Student: The target is an OmpA family protein from Acetobacteraceae: MRRLSCLVGFCLLSGCATFDGAPDTVGRKYVVFFTKGSASITGSGTGVVSHAAIAAKRSADYSVLVEGYAAANGDHDSEVLLSHARTEAVAAALRADGVEGSRIHEDPRPPSNEDRGVAARRVEIGFVSP

The starting antibody Fv, with its heavy chain (HC) and light chain (LC) each numbered sequentially, is: VH: EVQLVESGGGLVQPGGSLRLSCAASGFTFSDVFMNWVRQAPGKGLEWVGEIRTKSYSYTTHYAESVKGRFTISRDDSKNSLYLQMNSLKTEDTAVYYCARRLTREFGGVSLYWFGGPWGQGTTVTVSS VL: DIVMTQTPLSLSVTPGQPASISCKSSQSLLAPFGMIYLNWVLQKPGQSPQRLIYEASNRDSGVPDRFSGSGSGTDFTLKISRVEAEDVGVYYCMQSRELATFGQGTKLEIK

Co-folded model of the target and the binder:
């Protein structure tokens, strides 16, 4: 009983082995949040992209819609560029995780104040049937 | 509020020199490329040149019509852009505007965006 | 240099009628990652240039919805659905993919 596998085994029980989070499904929207002024994917955002890529590969018939957002405050042109940068960052990460580029449709949205704070600094990954 | 204010225009004789300035505020000046654009009386807009940021070694590019006569420089500590104009010709008579071109770099990809707003311009008249 | 060609160079329009301006670039303005390096700029009499449309089709803040832009690649169009007196001026397309260049301008006048 070397590794004390019984203790680690509770994480390795059949429930533990099959308990790796919610199943990735095409009906789910995946959201990557960003800090102010940033287009870097860090922390939990990497996991969000990985799960979205799994869902995309399970359903090769679907297009992958990547929508980037930015706030409509301060320097409008800087926020336009940030919306594009966030959208591309997520699209690039999806390609690195094996999603075919021809399936990815980037939609960097014009800056908007309809969402506030952290909610305005995001990329949404959705799926659209043919 | 993004602002660009041009100054230093005036009347000068052919062969003379002038130095134009552009004062910038409301954004991080050191992060953007800066451009000069001009408009001769009754004519269209003409790009004059661009200076890039410190991370691009302040490289400059010029329209063929001004190459060798005009020099663009910047002082990031003063949020200021300059245009040194030498060997001026009557065809250099124009209103001169400064404008910014924003850049964003991520994952080895550079995005470029020619932004606004434009300033009010400064008038250069080259005449005998 | 990317050459920008506008047609027509002059328009005379009855108020309330539509206007259409074409702009053609010598190279594609579609960048990788979906960016479109095409702007429309208006210069009203006695004023500095002001941007109307960015990325071929997005209206700048405060621009009336009678202005619309379209196009992709090398062929772009600015439309004004109902021309008004305040629309007089010179319209320029400009690219910012490689440095910056402008079309020749289209002068819009009211009949």
């Amino acid at each position: 009983m070397r590794r004390l596998s019984c203790l680690v085994g509770f994480c390795l029980l059949s429930g533990c082995a099959t308990f790796d989070g919610a199943p990735d499904t095409v009906g789910r929207k995946y959201v990557v949040f960003f800090t102010k002024g940033s287009a870097s994917i860090t922390g939990s955002g990497t996991g969000v992209v990985s799960h979205a890529a799994i869902a995309a590969k399970r359903s090769a018939d679907y297009s992958v819609l990547v929508e980037g957002y930015a706030a409509a405050n301060g320097d409008h042109d800087s926020e336009v560029l940030l919306s594009h940068a966030r959208t591309e960052a997520v699209a690039a990460a999806l390609r690195a995780d094996g999603v075919e580029g021809s399936r990815i449709h980037e939609d960097p949205r014009p800056p908007s104040n309809e969402d506030r704070g952290v909610a305005a600094r995001r990329v949404e990954i959705g799926f659209v049937s043919p | 509020e993004v602002q660009l204010v041009e100054s230093g225009g005036g009347l000068v004789q052919p062969g003379g020199s002038l130095r134009l300035s552009c004062a910038a505020s409301g954004f991080t000046f050191s992060d953007v490329f800066m451009n000069w654009v001009r408009q001769a009386p009754g004519k269209g807009l003409e790009w004059v040149g661009e200076i890039r940021t410190k991370s691009y070694s302040y490289t400059t590019h010029y329209a063929e019509s001004v190459k060798g006569r005009f020099t663009i420089s910047r002082d990031d500590s003063k949020n200021s852009l300059y245009l040194q104009m030498n060997s001026l010709k009557t065809e250099d008579t124009a209103v001169y505007y400064c404008a910014r071109r924003l850049t964003r770099e991520f994952g080895g990809v550079s995005l470029y965006w020619f932004g606004g707003p434009w300033g009010q311009g400064t008038t250069v008249t080259v005449s005998s | 240099d990317i050459v920008m060609t506008q047609t027509p160079l002059s328009l005379s329009v009855t108020p309330g009628q539509p206007a259409s301006i074409s702009c053609k670039s010598s190279q594609s303005l579609l960048a990788p990652f979906g960016m479109i390096y095409l702007n429309w700029v208006l210069q009203k009499p006695g004023q500095s240039p002001q941007r109307l449309i960015y990325e071929a089709s997005n209206r700048d803040s405060g621009v009336p919805d009678r202005f619309s832009g379209s196009g992709s690649g090398t062929d772009f169009t600015l439309k004004i659905s109902r021309v008004e007196a305040e629309d007089v001026g010179v319209y320029y397309c400009m690219q910012s993919r490689e440095l910056a260049t402008f079309g020749q301008g289209t002068k819009l006048e009211i009949k």

Tutor: The structures are modeled rather than measured, so every effect on binding is a prediction.

Student: Does binding survive HC Y112P intact?

Tutor: No, it is predicted to weaken. HC Tyr112, in CDR-H3, has no consistent contact with the target, and the proline variant cannot be placed with confidence, so contacts don't explain the drop. Proline restricts the backbone and may distort the loop. The starting design remains our reference, the best so far.

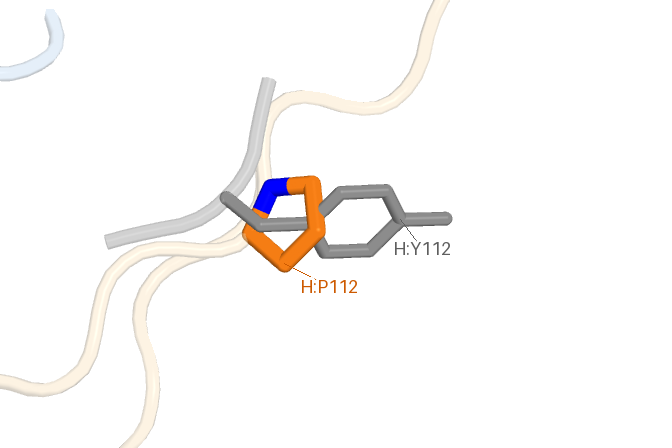
HC Y112P has no target residue near enough to draw; close-ups show the old side chain in gray, the new one in orange and target residues in blue. Here and below, any dashes link polar atoms that lie close in one sampled model; only those that persist from model to model count as bonds in the text.

Student: How does HC R104Y compare with the reference?

Tutor: It is predicted to outperform it by a wide margin. In CDR-H3, HC Arg104 hydrogen-bonds to the backbone of target Gly37 and rests against Leu81. Tyrosine bonds to the backbone of target Ala39 instead, and lies against Ala39, Leu81, Leu82 and Ala85. Its ring probably suits this nonpolar patch better than a charged side chain does. Elsewhere, LC Phe33 gains a backbone hydrogen bond to target His84, while HC Arg100 loses its salt bridge to target Asp77. This variant becomes the reference.

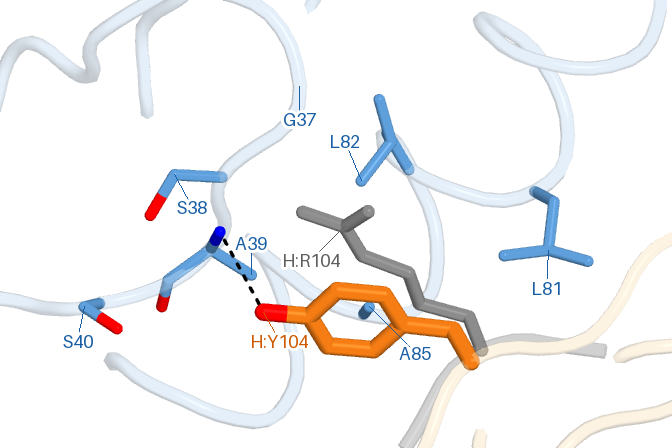
HC R104Y is shown with target Gly37, Ala39, Leu81, Leu82 and Ala85.

Student: I'm deciding whether to order LC M35T. Does it bind better or worse than the reference?

Tutor: Much worse; predicted binding drops sharply. LC Met35, in CDR-L1, leans on target His84, whereas threonine only grazes target Glu88. The binder also shifts: HC Tyr104 trades its contacts with target Ala39 for hydrogen bonds to Ser78, and HC Trp113 moves its packing from target Asp77 to Leu81. Methionine's length may help seat the binder on the helix.

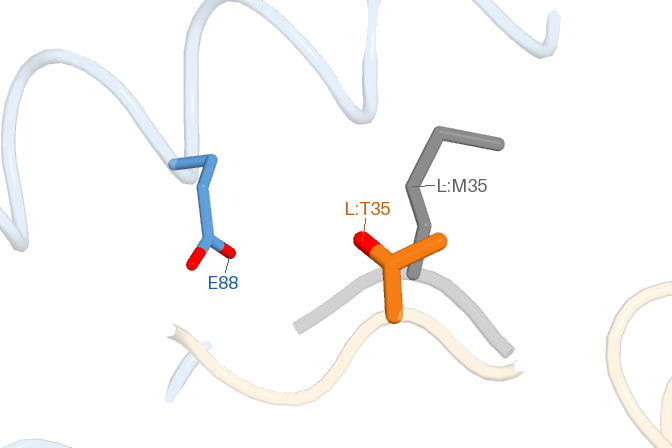
LC M35T is shown with target Glu88, with the old binder laid onto the new pose.

Student: Is the effect of HC F106V on affinity positive, negative or null?

Tutor: Positive, in the prediction. HC Phe106, in CDR-H3, contacts target Glu88 and Ala89, while valine sits against Ala85 and Glu88. HC Leu111 also gains contact with target His84, and HC Trp113 with target Leu81. A compact nonpolar side chain may let the loop settle more closely along the helix. The reference now carries HC R104Y/F106V.

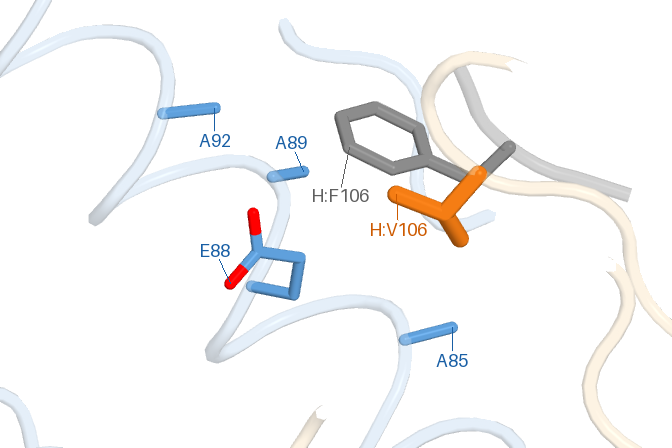
HC F106V is shown with target Ala85, Glu88, Ala89 and Ala92.

Student: Does binding hold up under HC V106R?

Tutor: No, it is expected to weaken greatly. Valine's fit against target Ala85 and Glu88 gives way to glancing contacts with Ala39, Ser40 and Ala89, and the arginine forms no salt bridge with Glu88. HC Tyr104 loses target Leu82, LC Asn58 loses target Pro110, and LC Phe33 loses its bond to target His84. With valine ahead of both phenylalanine and arginine, this spot seems to prefer something small and nonpolar.

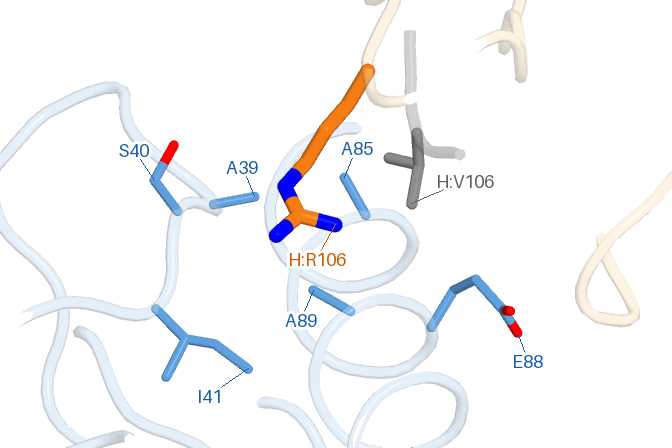
HC V106R is shown with target Ala39, Ser40, Ala85, Glu88 and Ala89.

Student: How does LC E55T measure up against the reference?

Tutor: It is predicted to fall far short. LC Glu55, in CDR-L2, lies against target His84 and hydrogen-bonds to it, while threonine hardly reaches it. LC Asn58 also loses target Pro110. New contacts elsewhere, including a salt bridge from HC Arg100 to target Asp77, don't compensate. Glutamate probably has the reach needed to bring a hydrogen-bond acceptor to the histidine ring.

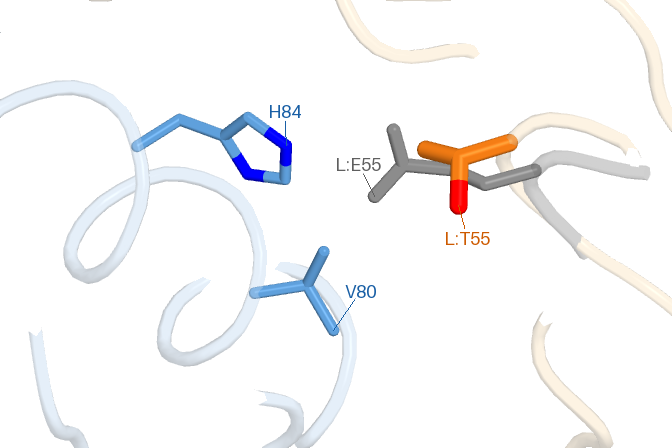
LC E55T is shown with target Val80 and His84.

Student: If I order HC L111A, should I expect better or worse binding?

Tutor: Worse; modeled binding drops. HC Leu111, in CDR-H3, covers target Leu81, His84 and Ala85 on one face of the helix. Alanine keeps just a faint touch on Leu81, and HC Trp113 loses that same target residue. Although HC Val2, HC Gly116 and LC Phe33 pick up contacts, trimming the leucine likely leaves a gap in the nonpolar packing.

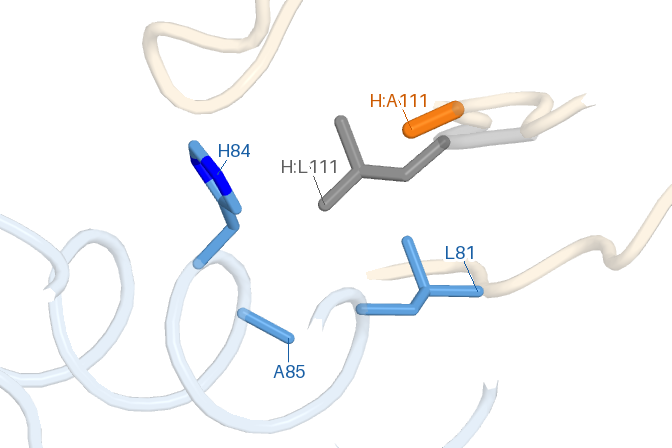
HC L111A is shown with target Leu81, His84 and Ala85.

Student: Is HC L102F positive, negative or null for affinity?

Tutor: Strongly negative, as computed. HC Leu102, in CDR-H3, sits against target Asp77 and Ser78, and so does phenylalanine. Target Asp77 even gains a salt bridge from HC Arg100 and a hydrogen bond from the backbone of HC Gly116. The contacts don't account for this loss, though the rigid ring may fit the space less comfortably.

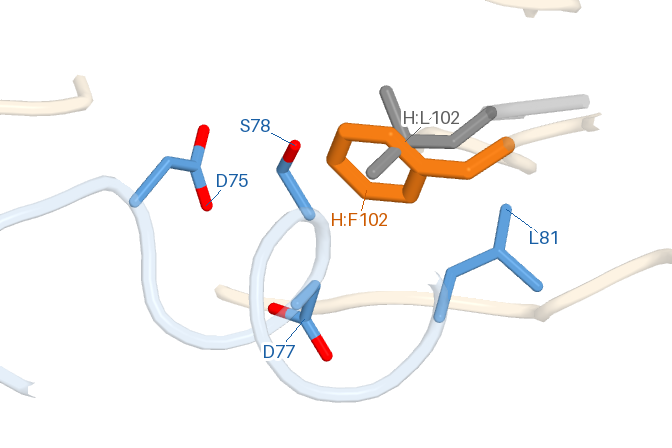
HC L102F is shown with target Asp75, Asp77, Ser78 and Leu81.

Student: Does binding come through HC L102K intact?

Tutor: No, it is predicted to weaken severely. Leucine rests on target Asp77 and Ser78, but the lysine variant has no reliable placement, so its contacts are unknown. A nearby aspartate is evidently no guarantee that a positive charge helps. Both replacements suggest that leucine's size and branched shape suit this position.

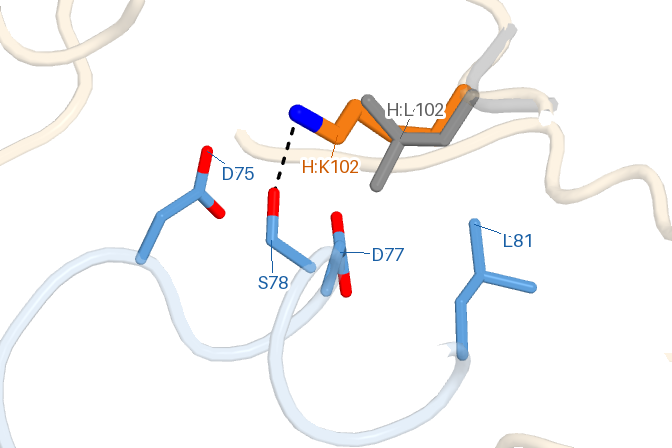
HC L102K is shown with target Asp75, Asp77, Ser78 and Leu81.

Student: How would you rate LC G34N against the reference?

Tutor: It probably matches it, going by the prediction. LC Gly34, in CDR-L1, only brushes target His84, while asparagine reaches target Pro108 on a strand. There seems to be room for a side chain, but the added contact brings no clear benefit, so the reference keeps glycine.

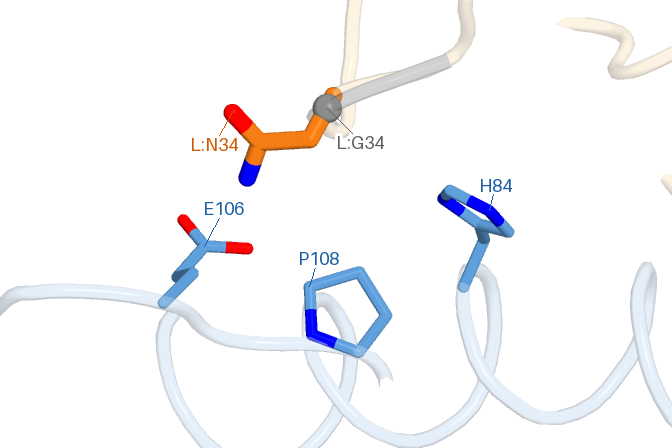
LC G34N is shown with target His84, Glu106 and Pro108.

Student: I'm considering ordering LC E55H. Is it a better or worse binder?

Tutor: Far worse, by prediction. Histidine still lies against target His84, but glutamate's hydrogen bond is gone. HC Val2 gains contact with target Asp75, while LC Asn58 loses target Pro110 and LC Asp60 comes close to target Asp77, a like charge. Threonine and histidine both give up the bond to His84, which suggests that simply touching that ring is not enough.

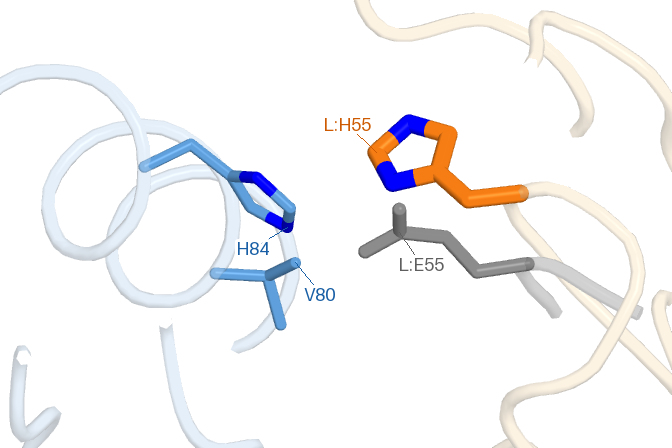
LC E55H is shown with target Val80 and His84.

Student: Which way, if any, does HC R100K move affinity?

Tutor: The computed effect is negative and large. HC Arg100, in CDR-H3, forms a salt bridge with target Asp75, whereas lysine merely skims Asp77. LC Met35 also loses target Leu81, though the backbone of HC Gly116 gains a hydrogen bond to target Asp77. The charge is unchanged, so arginine's longer reach or broad, flat tip probably matters.

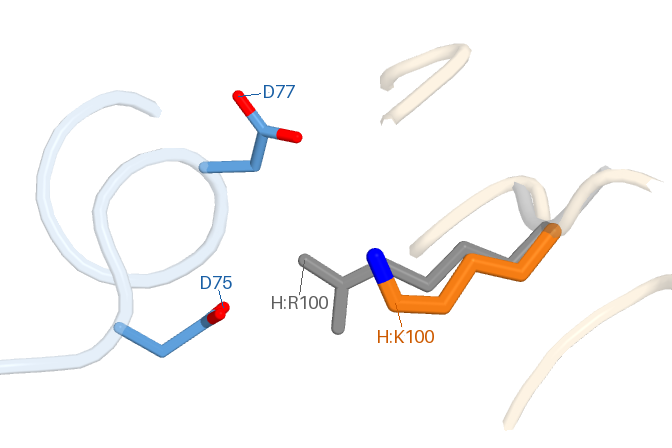
HC R100K is shown with target Asp75 and Asp77.

Student: Does binding survive HC G107T?

Tutor: Yes, and it is predicted to improve. HC Gly107, in CDR-H3, makes no lasting contact with the target. Threonine settles against target Glu88, and neighboring HC Val106 adds contact with target Ala89. It plausibly extends the interface along the helix and may also steady a flexible stretch of loop. The reference now carries HC R104Y/F106V/G107T.

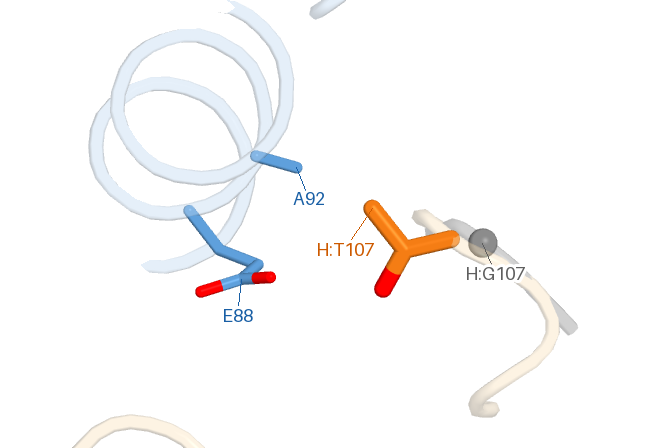
HC G107T is shown with target Glu88 and Ala92.

Student: How does LC D60N fare against that reference?

Tutor: It is expected to perform about the same. At this CDR-L2 position, aspartate and asparagine both make only marginal contact with target His76. The charge seems to matter little at this edge of the interface, and the reference keeps aspartate.

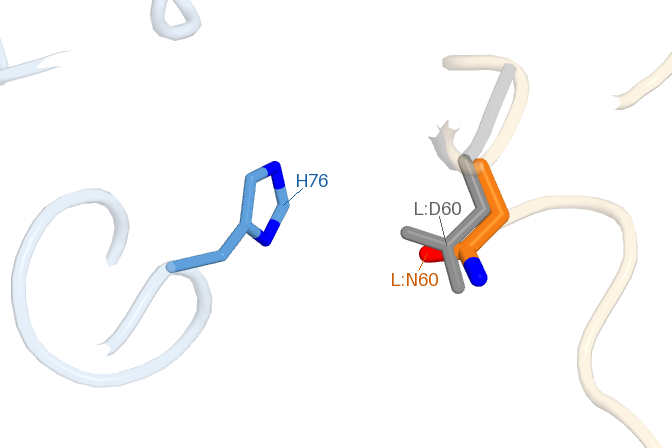
LC D60N is shown with target His76.

Student: Suppose I order HC R100K with HC Thr107 now in place. Better or worse than the reference?

Tutor: Worse; predicted binding drops, though less steeply than in the earlier round. This time lysine keeps the salt bridge to target Asp75, so a missing bridge cannot be the whole explanation. Arginine can offer a carboxylate two hydrogen bonds at once, which might favor it in both settings, but the contacts don't establish that.

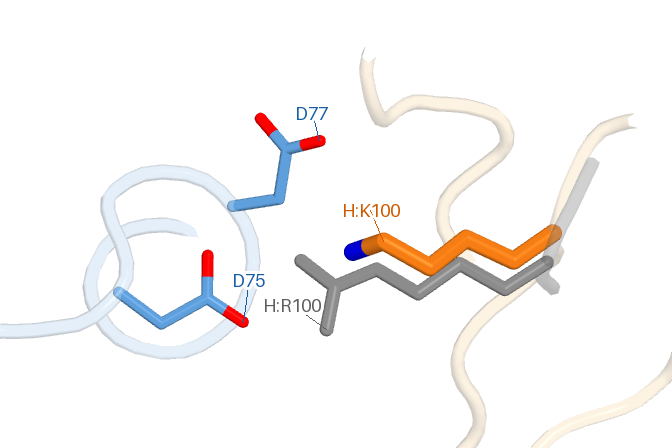
HC R100K is shown with target Asp75 and Asp77.

Student: Which design ranks highest overall?

Tutor: HC R104Y/F106V/G107T, which has a confidently modeled interface and is predicted to bind far better than the start: VH: EVQLVESGGGLVQPGGSLRLSCAASGFTFSDVFMNWVRQAPGKGLEWVGEIRTKSYSYTTHYAESVKGRFTISRDDSKNSLYLQMNSLKTEDTAVYYCARRLTYEVTGVSLYWFGGPWGQGTTVTVSS VL: DIVMTQTPLSLSVTPGQPASISCKSSQSLLAPFGMIYLNWVLQKPGQSPQRLIYEASNRDSGVPDRFSGSGSGTDFTLKISRVEAEDVGVYYCMQSRELATFGQGTKLEIK

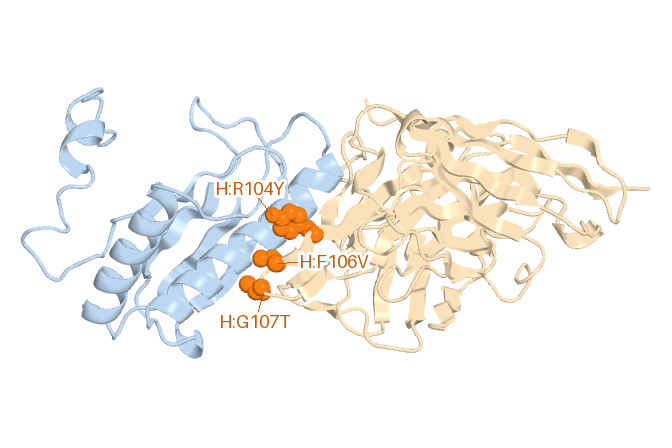
The whole final complex is shown with the target in pale blue, the binder in pale orange and the side chains that differ from the start as orange spheres.

Student: What does this target want from a binder?

Tutor: The predictions favor close, uncharged packing along the target helix from Leu81 to Ala89. That means tyrosine at HC 104, with a ring for packing and a hydrogen bond to the target's Ala39 backbone, followed by compact valine at HC 106, threonine at HC 107 and leucine at HC 111. They also favor leucine at HC 102 against target Asp77 and Ser78, and a long methionine at LC 35 against target Leu81 and His84.

The preferred polar partners are HC Arg100 for target Asp75 and LC Glu55 for target His84. In the final model, LC Arg51 and HC Trp113 also engage target Asp77, and LC Tyr54 bonds to target His76, but no round tests them.

The predictions argue against shortening LC Met35 or HC Leu111, losing the hydrogen bond from LC Glu55, putting an aromatic ring or a positive charge at HC 102 or 106, and using proline at HC 112 or even lysine at HC 100.